# Substitutions in a minibinder against an Atopobium YhcH/YjgK/YiaL family protein

We start with a 90-residue minibinder set against a YhcH/YjgK/YiaL family protein from Atopobium, possibly just one domain of it. Every structure and outcome here comes from computation, not measurement.

Target sequence: MLVSRLEDVHKYLAYTTRFEKAFTWLRTADLASLPLGVHIIDGDRITANIQEFDTVSSSEKAYEAHRRYADIHYVIAGEELVSIAHISQVQPLQAFDEQADFCLYSEPASCMLVPLQADEFVVAYPEDAHKPGCALTAPSHIRKVCIKVLVSD

Starting binder: GKKRRELSGDPMTLSEKDRKLFRKKMREAMGKILGADPDDLKVYLRASNSDEVTVYVYDKKTGALYQVTVKAYVSDDDVSVEITNIKRLN

A model of the two together, with the target as the first chain:
């Protein structure tokens, strides 16, 4: 499933080899047994971050976005809700952090709600402000991987 | 006398009960430092693999956003926080 704006279509036609490497890694790695933390897939072009936590209510988190990397949010076990809005619908809460490739953003007037169960994923590109790690109904434990794919070179 | 443990890393590993108390203690501590009403402060969490406990505190009245590093200690019925660094982000 892909939901976007026509002005961004060209972004989804680029970097296909990097996304192929990332999804191949997701299909072949022993995701249940990998240590928490960052795993290098392809230098600084593709990294995976294995995480475990309890999902929280949406009000406990802010929207975030990146400029250099796209995120793949993939659920290994458990579930999460990821909220997504186009970056034009939010206001930055800070100056963009170039070192961390990161900024927090305000609540949008509207968003897409993307519930993810085990073996499901969503991709957030730089134009996708997103709020991952939210509870669908009640807080629950999740094991997930966030893959960063470089899309700015 | 309950044994307390230092939280090592992500506050999103806390129970909902302990996390609610953690946010309350963060608002109170930051309110005291900033001279702000804790009810005007909002604590945002973000999943992290860092050993440091870091949260974001937003002041709804001024629009200021802070990245706050803390030592947090958890026991059966209590959470305490010690702010170790504050960085204004805007």
């Amino acid at each position: 499933m892909l939901v976007s704006r026509l002005e961004d279509v060209h972004k989804y036609l680029a970097y296909t080899t990097r996304f192929e490497k990332a999804f191949t890694w997701l299909r072949t790695a022993d995701l249940a047994s990998l240590p928490l933390g960052v795993h290098i897939i392809d230098g600084d072009r593709i990294t995976a971050n294995i995480q475990e936590f309890d999902t929280v209510s949406s009000s406990e988190k802010a929207y975030e976005a990146h400029r250099r990397y796209a995120d793949i949010h993939y659920v290994i076990a458990g579930e999460e809700l990821v909220s997504i809005a186009h970056i034009s619908q939010v206001q930055p809460l800070q100056a963009f952090d170039e070192q961390a490739d990161f900024c927090l953003y305000s609540e949008p007037a509207s968003c897409m709600l993307v519930p993810l169960q085990a073996d499901e994923f969503v991709v957030a590109y730089p134009e996708d402000a997103h709020k991952p790690g939210c509870a669908l109904t009640a807080p629950s434990h999740i094991r997930k991987v966030c893959i960063k794919v470089l899309v700015s070179d | 006398g309950k044994k307390r443990r230092e939280l090592s890393g992500d506050p999103m590993t806390l129970s909902e009960k302990d996390r609610k108390l953690f946010r309350k203690k963060m608002r109170e501590a930051m309110g005291k430092i900033l001279g702000a009403d804790p009810d005007d402060l909002k604590v945002y969490l973000r999943a992290s693999n860092s050993d440091e406990v870091t949260v974001y505190v937003y002041d709804k009245k001024t629009g200021a956003l802070y990245q706050v590093t803390v030592k947090a200690y958890v026991s059966d019925d209590d959470v305490s926080v010690e702010i170790t660094n504050i960085k204004r982000l805007n």

The binder's M12, its first helix and its first strand lie along target residues 53–62. Nearby, binder R46 pairs with target E64, while the later strands and tail cover target L93, Q94, A95 and L104. Each design modifies the current lead, initially this starting binder.

## R23A, K42E, N49G

Problem: What happens to predicted binding if we go with R23A, K42E and N49G?

Solution: Very little; it is roughly unchanged. In the binder, helix residue 23 gives up its salt bridge to target E60, strand residue 42 its hydrogen bond to the target S59 backbone, and loop residue 49 its bond to the target's own N49. These links seem dispensable, though a new backbone hydrogen bond from binder A47 to target Q51 may compensate.

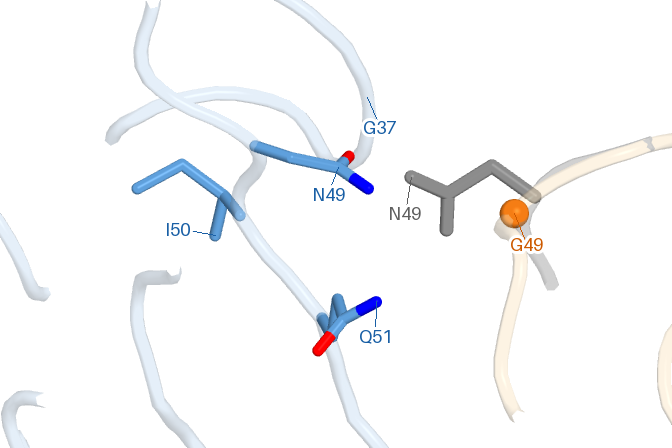
N49G beside target G37, N49, I50 and Q51, with the old side chain gray, the new orange and the target blue. Throughout, dashed lines are the polar contacts of just the one model drawn; the text goes by what most predictions agree on, which may be fewer bonds.

## L65T, L89S, N90D

Problem: Tag the predicted binding of the L65T, L89S, N90D design: better, worse or tie?

Solution: Worse. On the binder's third strand, T65 trades nonpolar contact with target L93 and Q94 for a hydrogen bond to the L93 backbone. In the tail, S89 lets go of target Q94, and D90 takes over the backbone bond to target A95. Losing both leucines plausibly leaves this patch poorly covered.

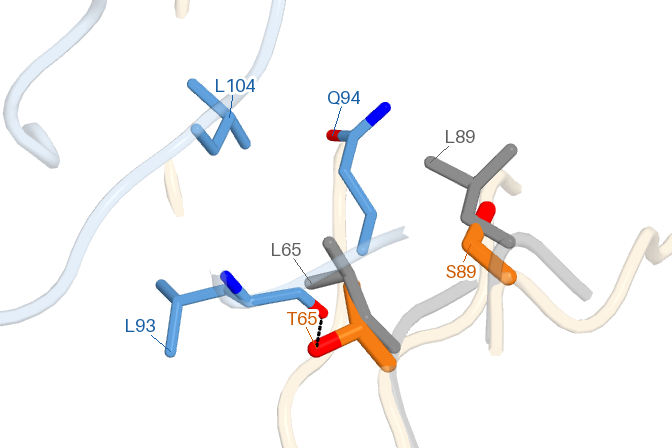
L89S and L65T near target L93, Q94 and L104.

## R19Y, Y44F, L89R

Problem: Do R19Y, Y44F and L89R bring stronger predicted binding?

Solution: No, it weakens greatly, and no reliable arrangement emerges. The binder loses the helix charge that pairs with target E60, a hydroxyl on the strand against target K61 and A62, and the tail leucine on target Q94. Any of these could matter.

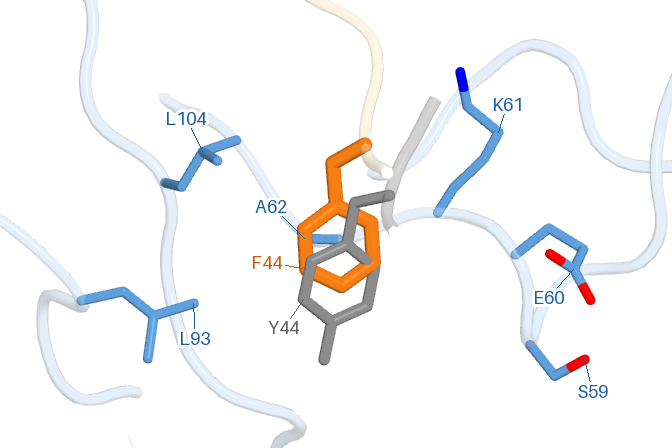
Y44F with target S59 through A62, L93 and L104.

## V43R, L45Q, R46Q

Problem: Is the V43R, L45Q, R46Q design predicted to be a poorer binder?

Solution: Yes, far poorer, with no dependable placement. In the lead, strand residue V43 grazes target E60, loop residue L45 bonds to it backbone to backbone, and R46 meets target E64 and F102. Glutamine cannot keep R46's salt bridge, but that is only one suspect.

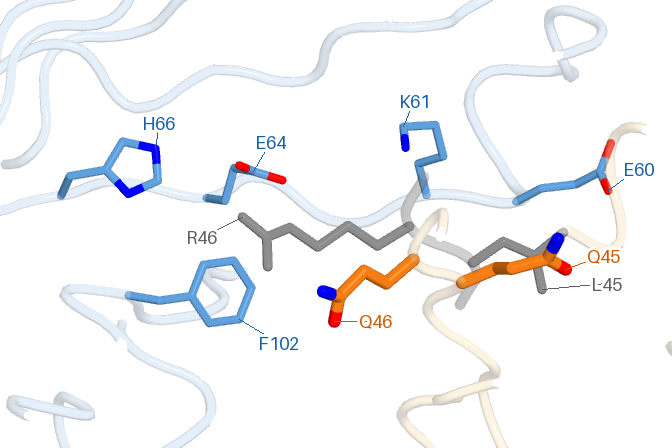
R46Q and L45Q, laid onto the earlier pose, near target E60, K61, E64 and F102.

## L65K

Problem: A basic question: what does L65K do to predicted affinity?

Solution: It reduces it sharply, leaving the binder's position uncertain. Leucine here rests against target L93 and Q94, so lysine probably brings a charge where nonpolar contact is preferred.

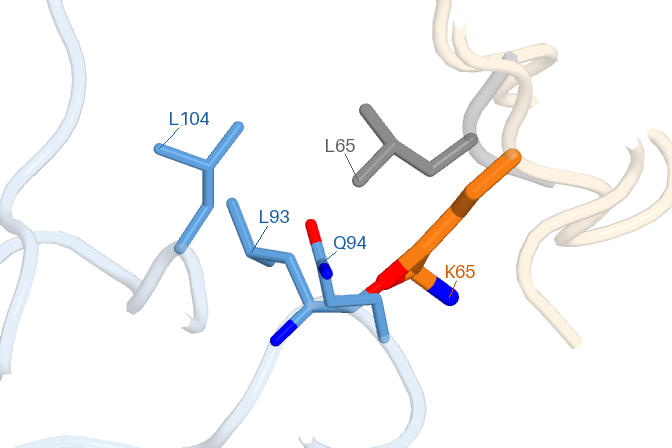
L65K beside target L93, Q94 and L104.

## M12H

Problem: Suppose we go with M12H: what happens to modelled binding?

Solution: It gets weaker. Histidine in this binder loop still touches target F53 and V56, but the backbone hydrogen bond to target D54 disappears. Flexible methionine may fit in a way that a rigid, polar ring cannot.

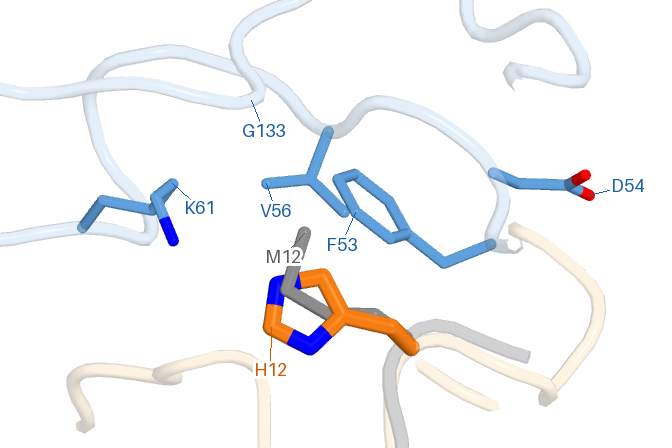
M12H among target F53, D54, V56, K61 and G133.

## L65M

Problem: Better, worse or tie: how is L65M predicted to fare?

Solution: Better. Methionine keeps the contacts with target L93 and Q94 and also reaches L104, while binder N90 settles against target Q94. A longer, uncharged side chain apparently fills this patch more fully. This design becomes the current lead.

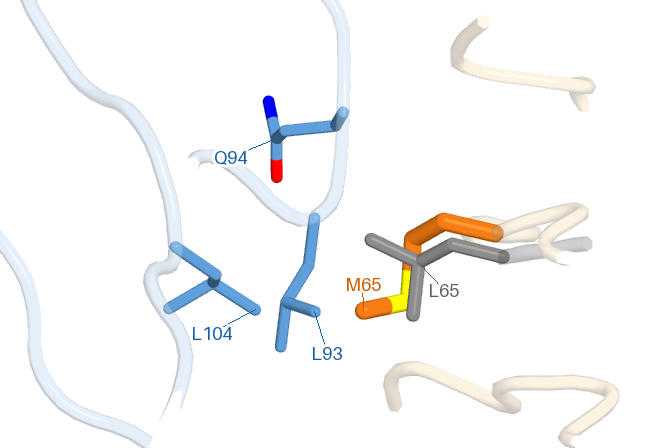
L65M beside target L93, Q94 and L104.

## R19F, L45V, Y56K

Problem: Do R19F, L45V and Y56K strengthen binding in the prediction?

Solution: No, it weakens greatly. Binder F19 still touches target V56 and E60 but forms no salt bridge. On the second strand, K56 hydrogen-bonds to target Q94 but abandons F102, and binder M65 loses target L104. V45 adds a backbone bond to target K61, so the lost charge and aromatic ring are likelier culprits.

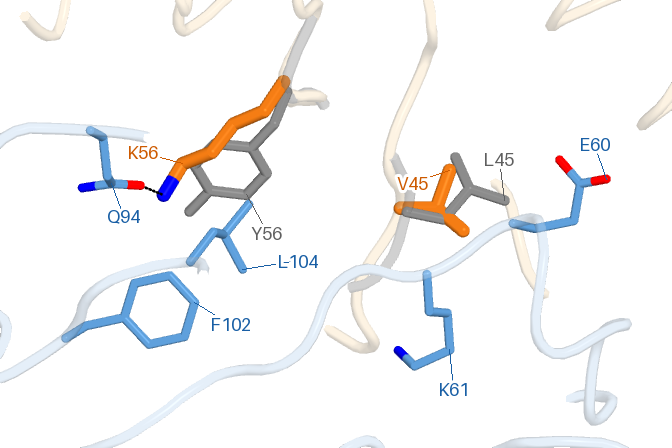
Y56K and L45V with target E60, K61, Q94, F102 and L104.

## D10N, A47P, Y56W

Problem: Should we expect poorer binding from D10N, A47P and Y56W?

Solution: No, the prediction is better. The contacts hardly change: binder loop residue 10 stays peripheral, P47 still meets target F53, and W56 still meets target F102 and L104. A broader ring or a stiffer loop might help, but neither is isolated. All three substitutions enter the current lead.

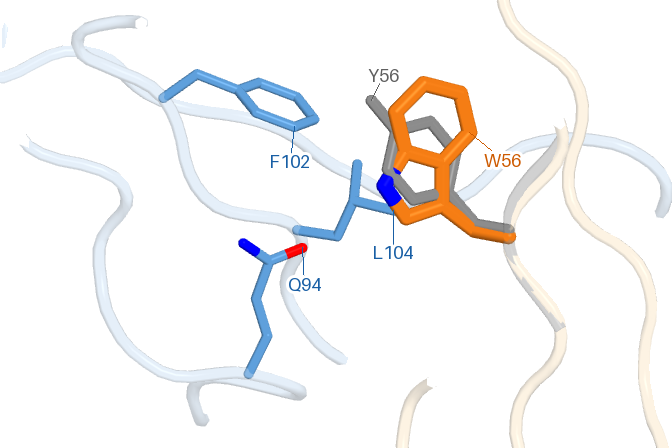
Y56W near target Q94, F102 and L104.

## E16F

Problem: Simply put, what does E16F do to computed affinity?

Solution: It reduces it. Glutamate on the binder's first helix only brushes target P139, and phenylalanine finds no lasting partner. Binder N49 also loses a contact with target G37. These small changes do not clearly explain the result.

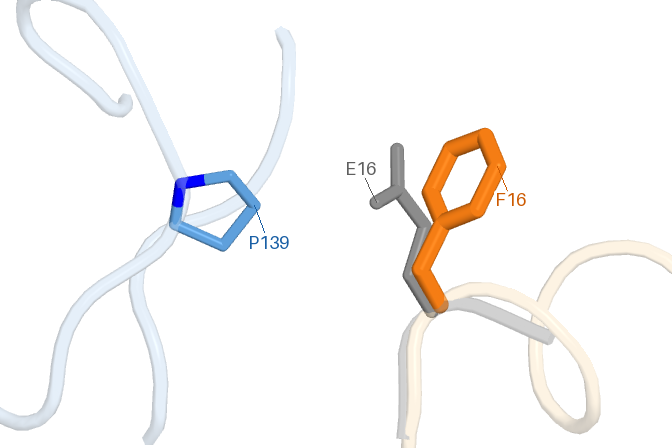
E16F near target P139.

## Y44W

Problem: What becomes of predicted binding with Y44W?

Solution: It gets much weaker. Tryptophan retains tyrosine's contacts with target K61, A62 and L93 and adds E60, while binder R46 gains contact with target E64. Yet binder M65 loses target Q94, and binder N49 loses target G37. Perhaps the larger ring pushes the surrounding interface out of place.

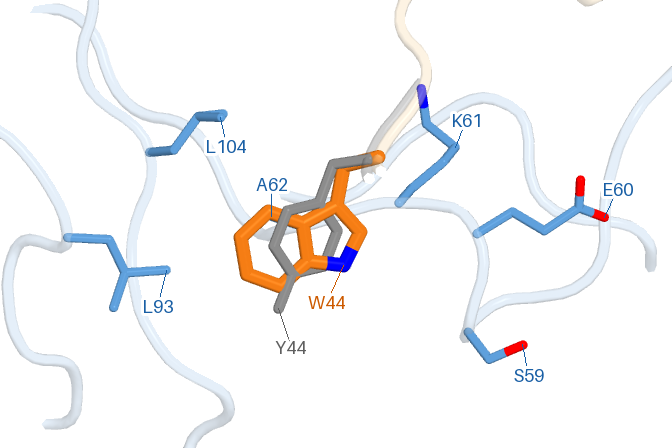
Y44W with target S59 through A62, L93 and L104.

## P47D, Y58W, M65T

Problem: Which tag suits the prediction for P47D, Y58W and M65T: better, worse or tie?

Solution: Worse. Binder D47 gains salt bridges to target K61 and K144, but sits near the like charges of target E64 and E80. W58, on the second strand, keeps target L93, whereas T65 gives up nonpolar contact with target L93 and L104. Repulsion and lost coverage may outweigh the new pairs.

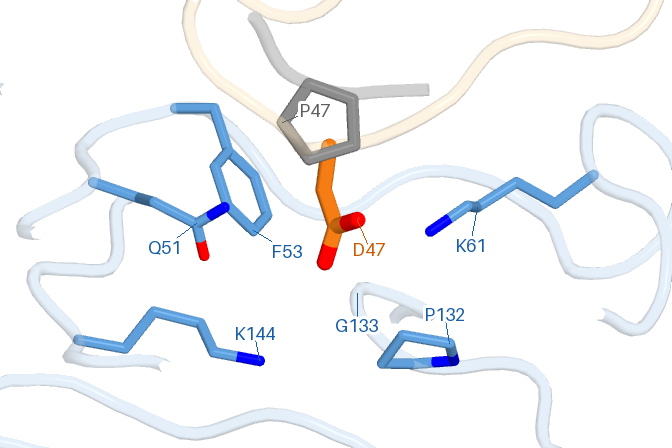
P47D near target Q51, F53, K61 and K144.

## R23E, K42S, Y58W

Problem: Do R23E, K42S and Y58W yield stronger modelled binding?

Solution: No, it is far weaker. The binder sits differently, losing these links to target E60 and S59, and W58 moves from target L93 to A100 and F102. Positions 23 and 42 tolerated substitution earlier, so a negative charge introduced near target E60, the larger ring, or their combination may be responsible.

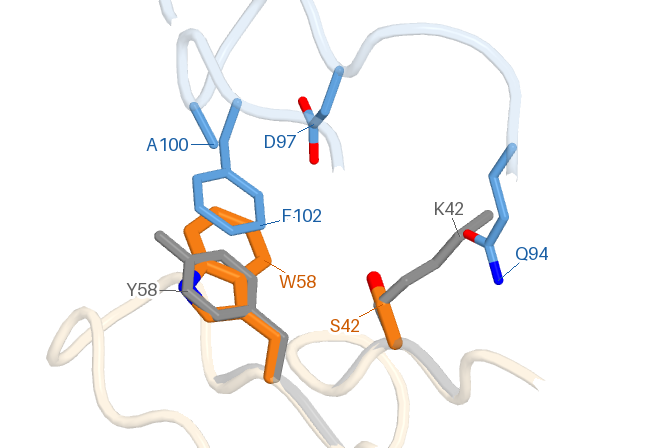
Y58W and K42S, with the old binder laid onto the new pose, near target Q94, D97, A100 and F102.

## L14R, R46N, L89F

Problem: Is the L14R, R46N, L89F design a poorer binder in the model?

Solution: Yes, much poorer. Binder loop residue 14 remains marginal, and F89 keeps its contacts while adding target D97. N46, however, loses both the salt bridge to target E64 and the contact with F102, making it the likeliest cause.

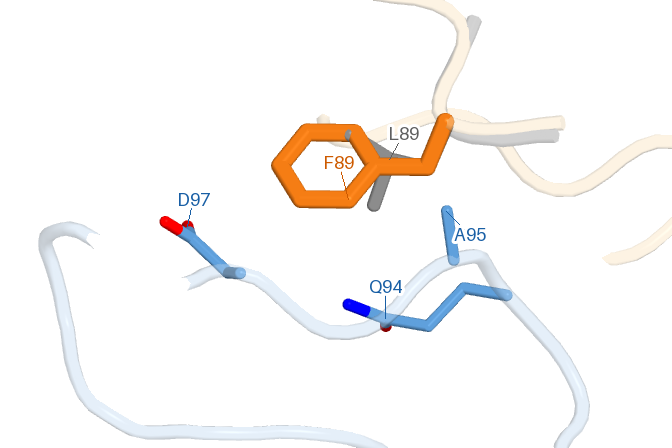
L89F beside target Q94, A95 and D97.

## E16D, L45V, Y58L

Problem: Forgive a plain question: what do E16D, L45V and Y58L do to predicted affinity?

Solution: They leave it about the same. Binder V45 keeps its backbone bonds and adds contact with target E60. D16 lies near that same negative residue, and L58 retreats from target L93. The effects may be small or may cancel.

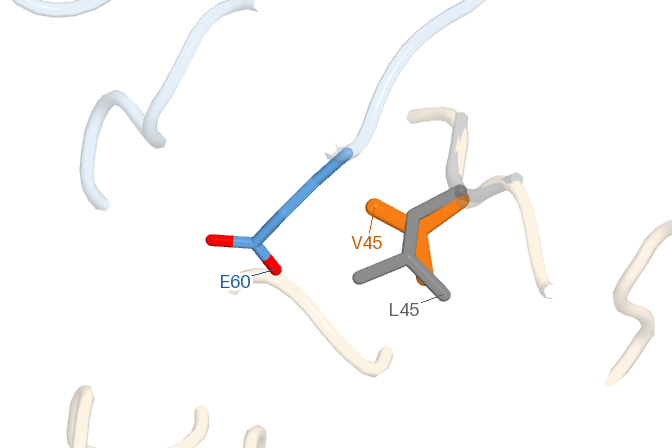
L45V beside target E60.

## R19S, L45P, L89E

Problem: If we choose R19S, L45P and L89E, what happens to computed binding?

Solution: It falls steeply, with no trustworthy bound structure. Serine cannot form R19's salt bridge to target E60, proline lacks the backbone NH that could bond with that residue, and glutamate replaces the leucine on target Q94. Their effects cannot be separated.

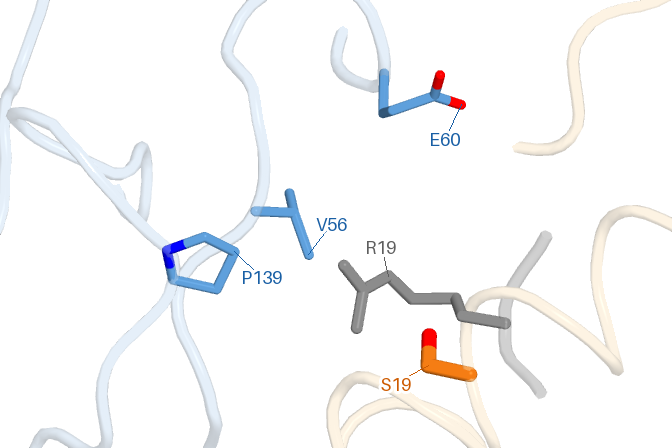
R19S near target V56, E60 and P139.

## N10T, L45Y, G63K

Problem: Tag the prediction for N10T, L45Y and G63K: better, worse or tie?

Solution: Better. Binder Y45 preserves the backbone bonds to target E60 and K61, and now also rests against E60 and gives it another hydrogen bond. T10 has no steady partner, and third-strand K63 only skims target L93. Binder R19 loses some contact with target E60, and binder N49 disengages. Tyrosine is the plausible contributor, though untested alone. All three are kept.

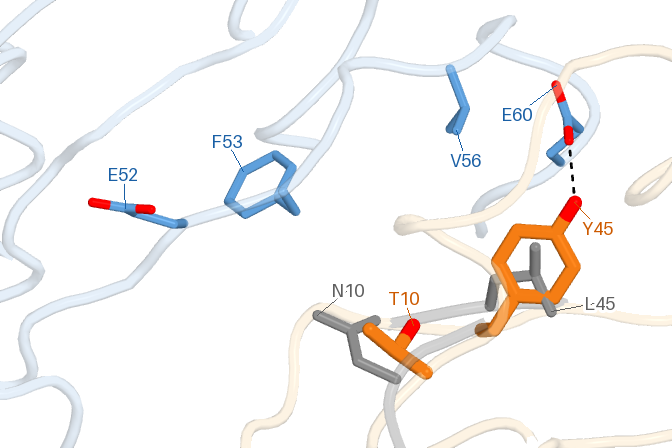
L45Y and N10T with target E52, F53, V56 and E60.

## What this target wants

The best design overall carries D10T, L45Y, A47P, Y56W, G63K and L65M. Its modelled interface is confident, and it is predicted to bind far better than the start.

Final binder: GKKRRELSGTPMTLSEKDRKLFRKKMREAMGKILGADPDDLKVYYRPSNSDEVTVWVYDKKTKAMYQVTVKAYVSDDDVSVEITNIKRLN

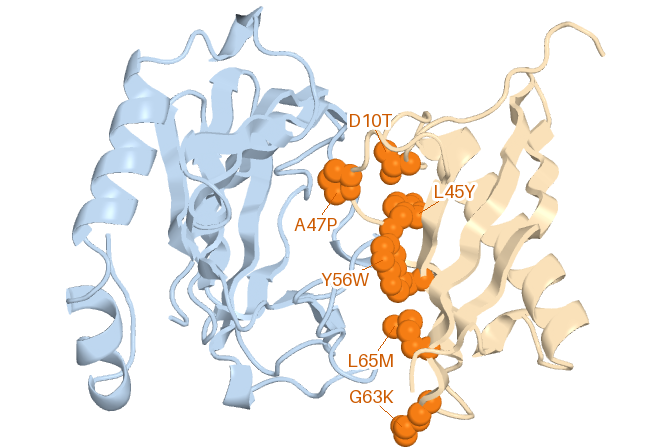
The final complex, with the target pale blue, the binder pale orange and substituted side chains as orange spheres.

The predictions favor nonpolar coverage of target L93, Q94, F102 and L104, with methionine at binder position 65, an aromatic ring at 56 and leucine at 89. Against target F53 and V56, they prefer M12 to histidine, and P47 is accommodated beside F53.

They also favor binder R19 and R46 opposite target E60 and E64, although these arginines are only ever replaced alongside other residues. Position 45 appears to need its backbone bonds to target E60 and K61, with tyrosine offering extra contact. Binder positions 23, 42 and 49 seem less essential.

The clearest things to avoid, on these predictions, are lysine at binder position 65, tryptophan in place of Y44, histidine at 12 and phenylalanine at 16. Designs with threonine at 65, proline at 45 or aspartate at 47 also fare poorly, though the blame there may be shared.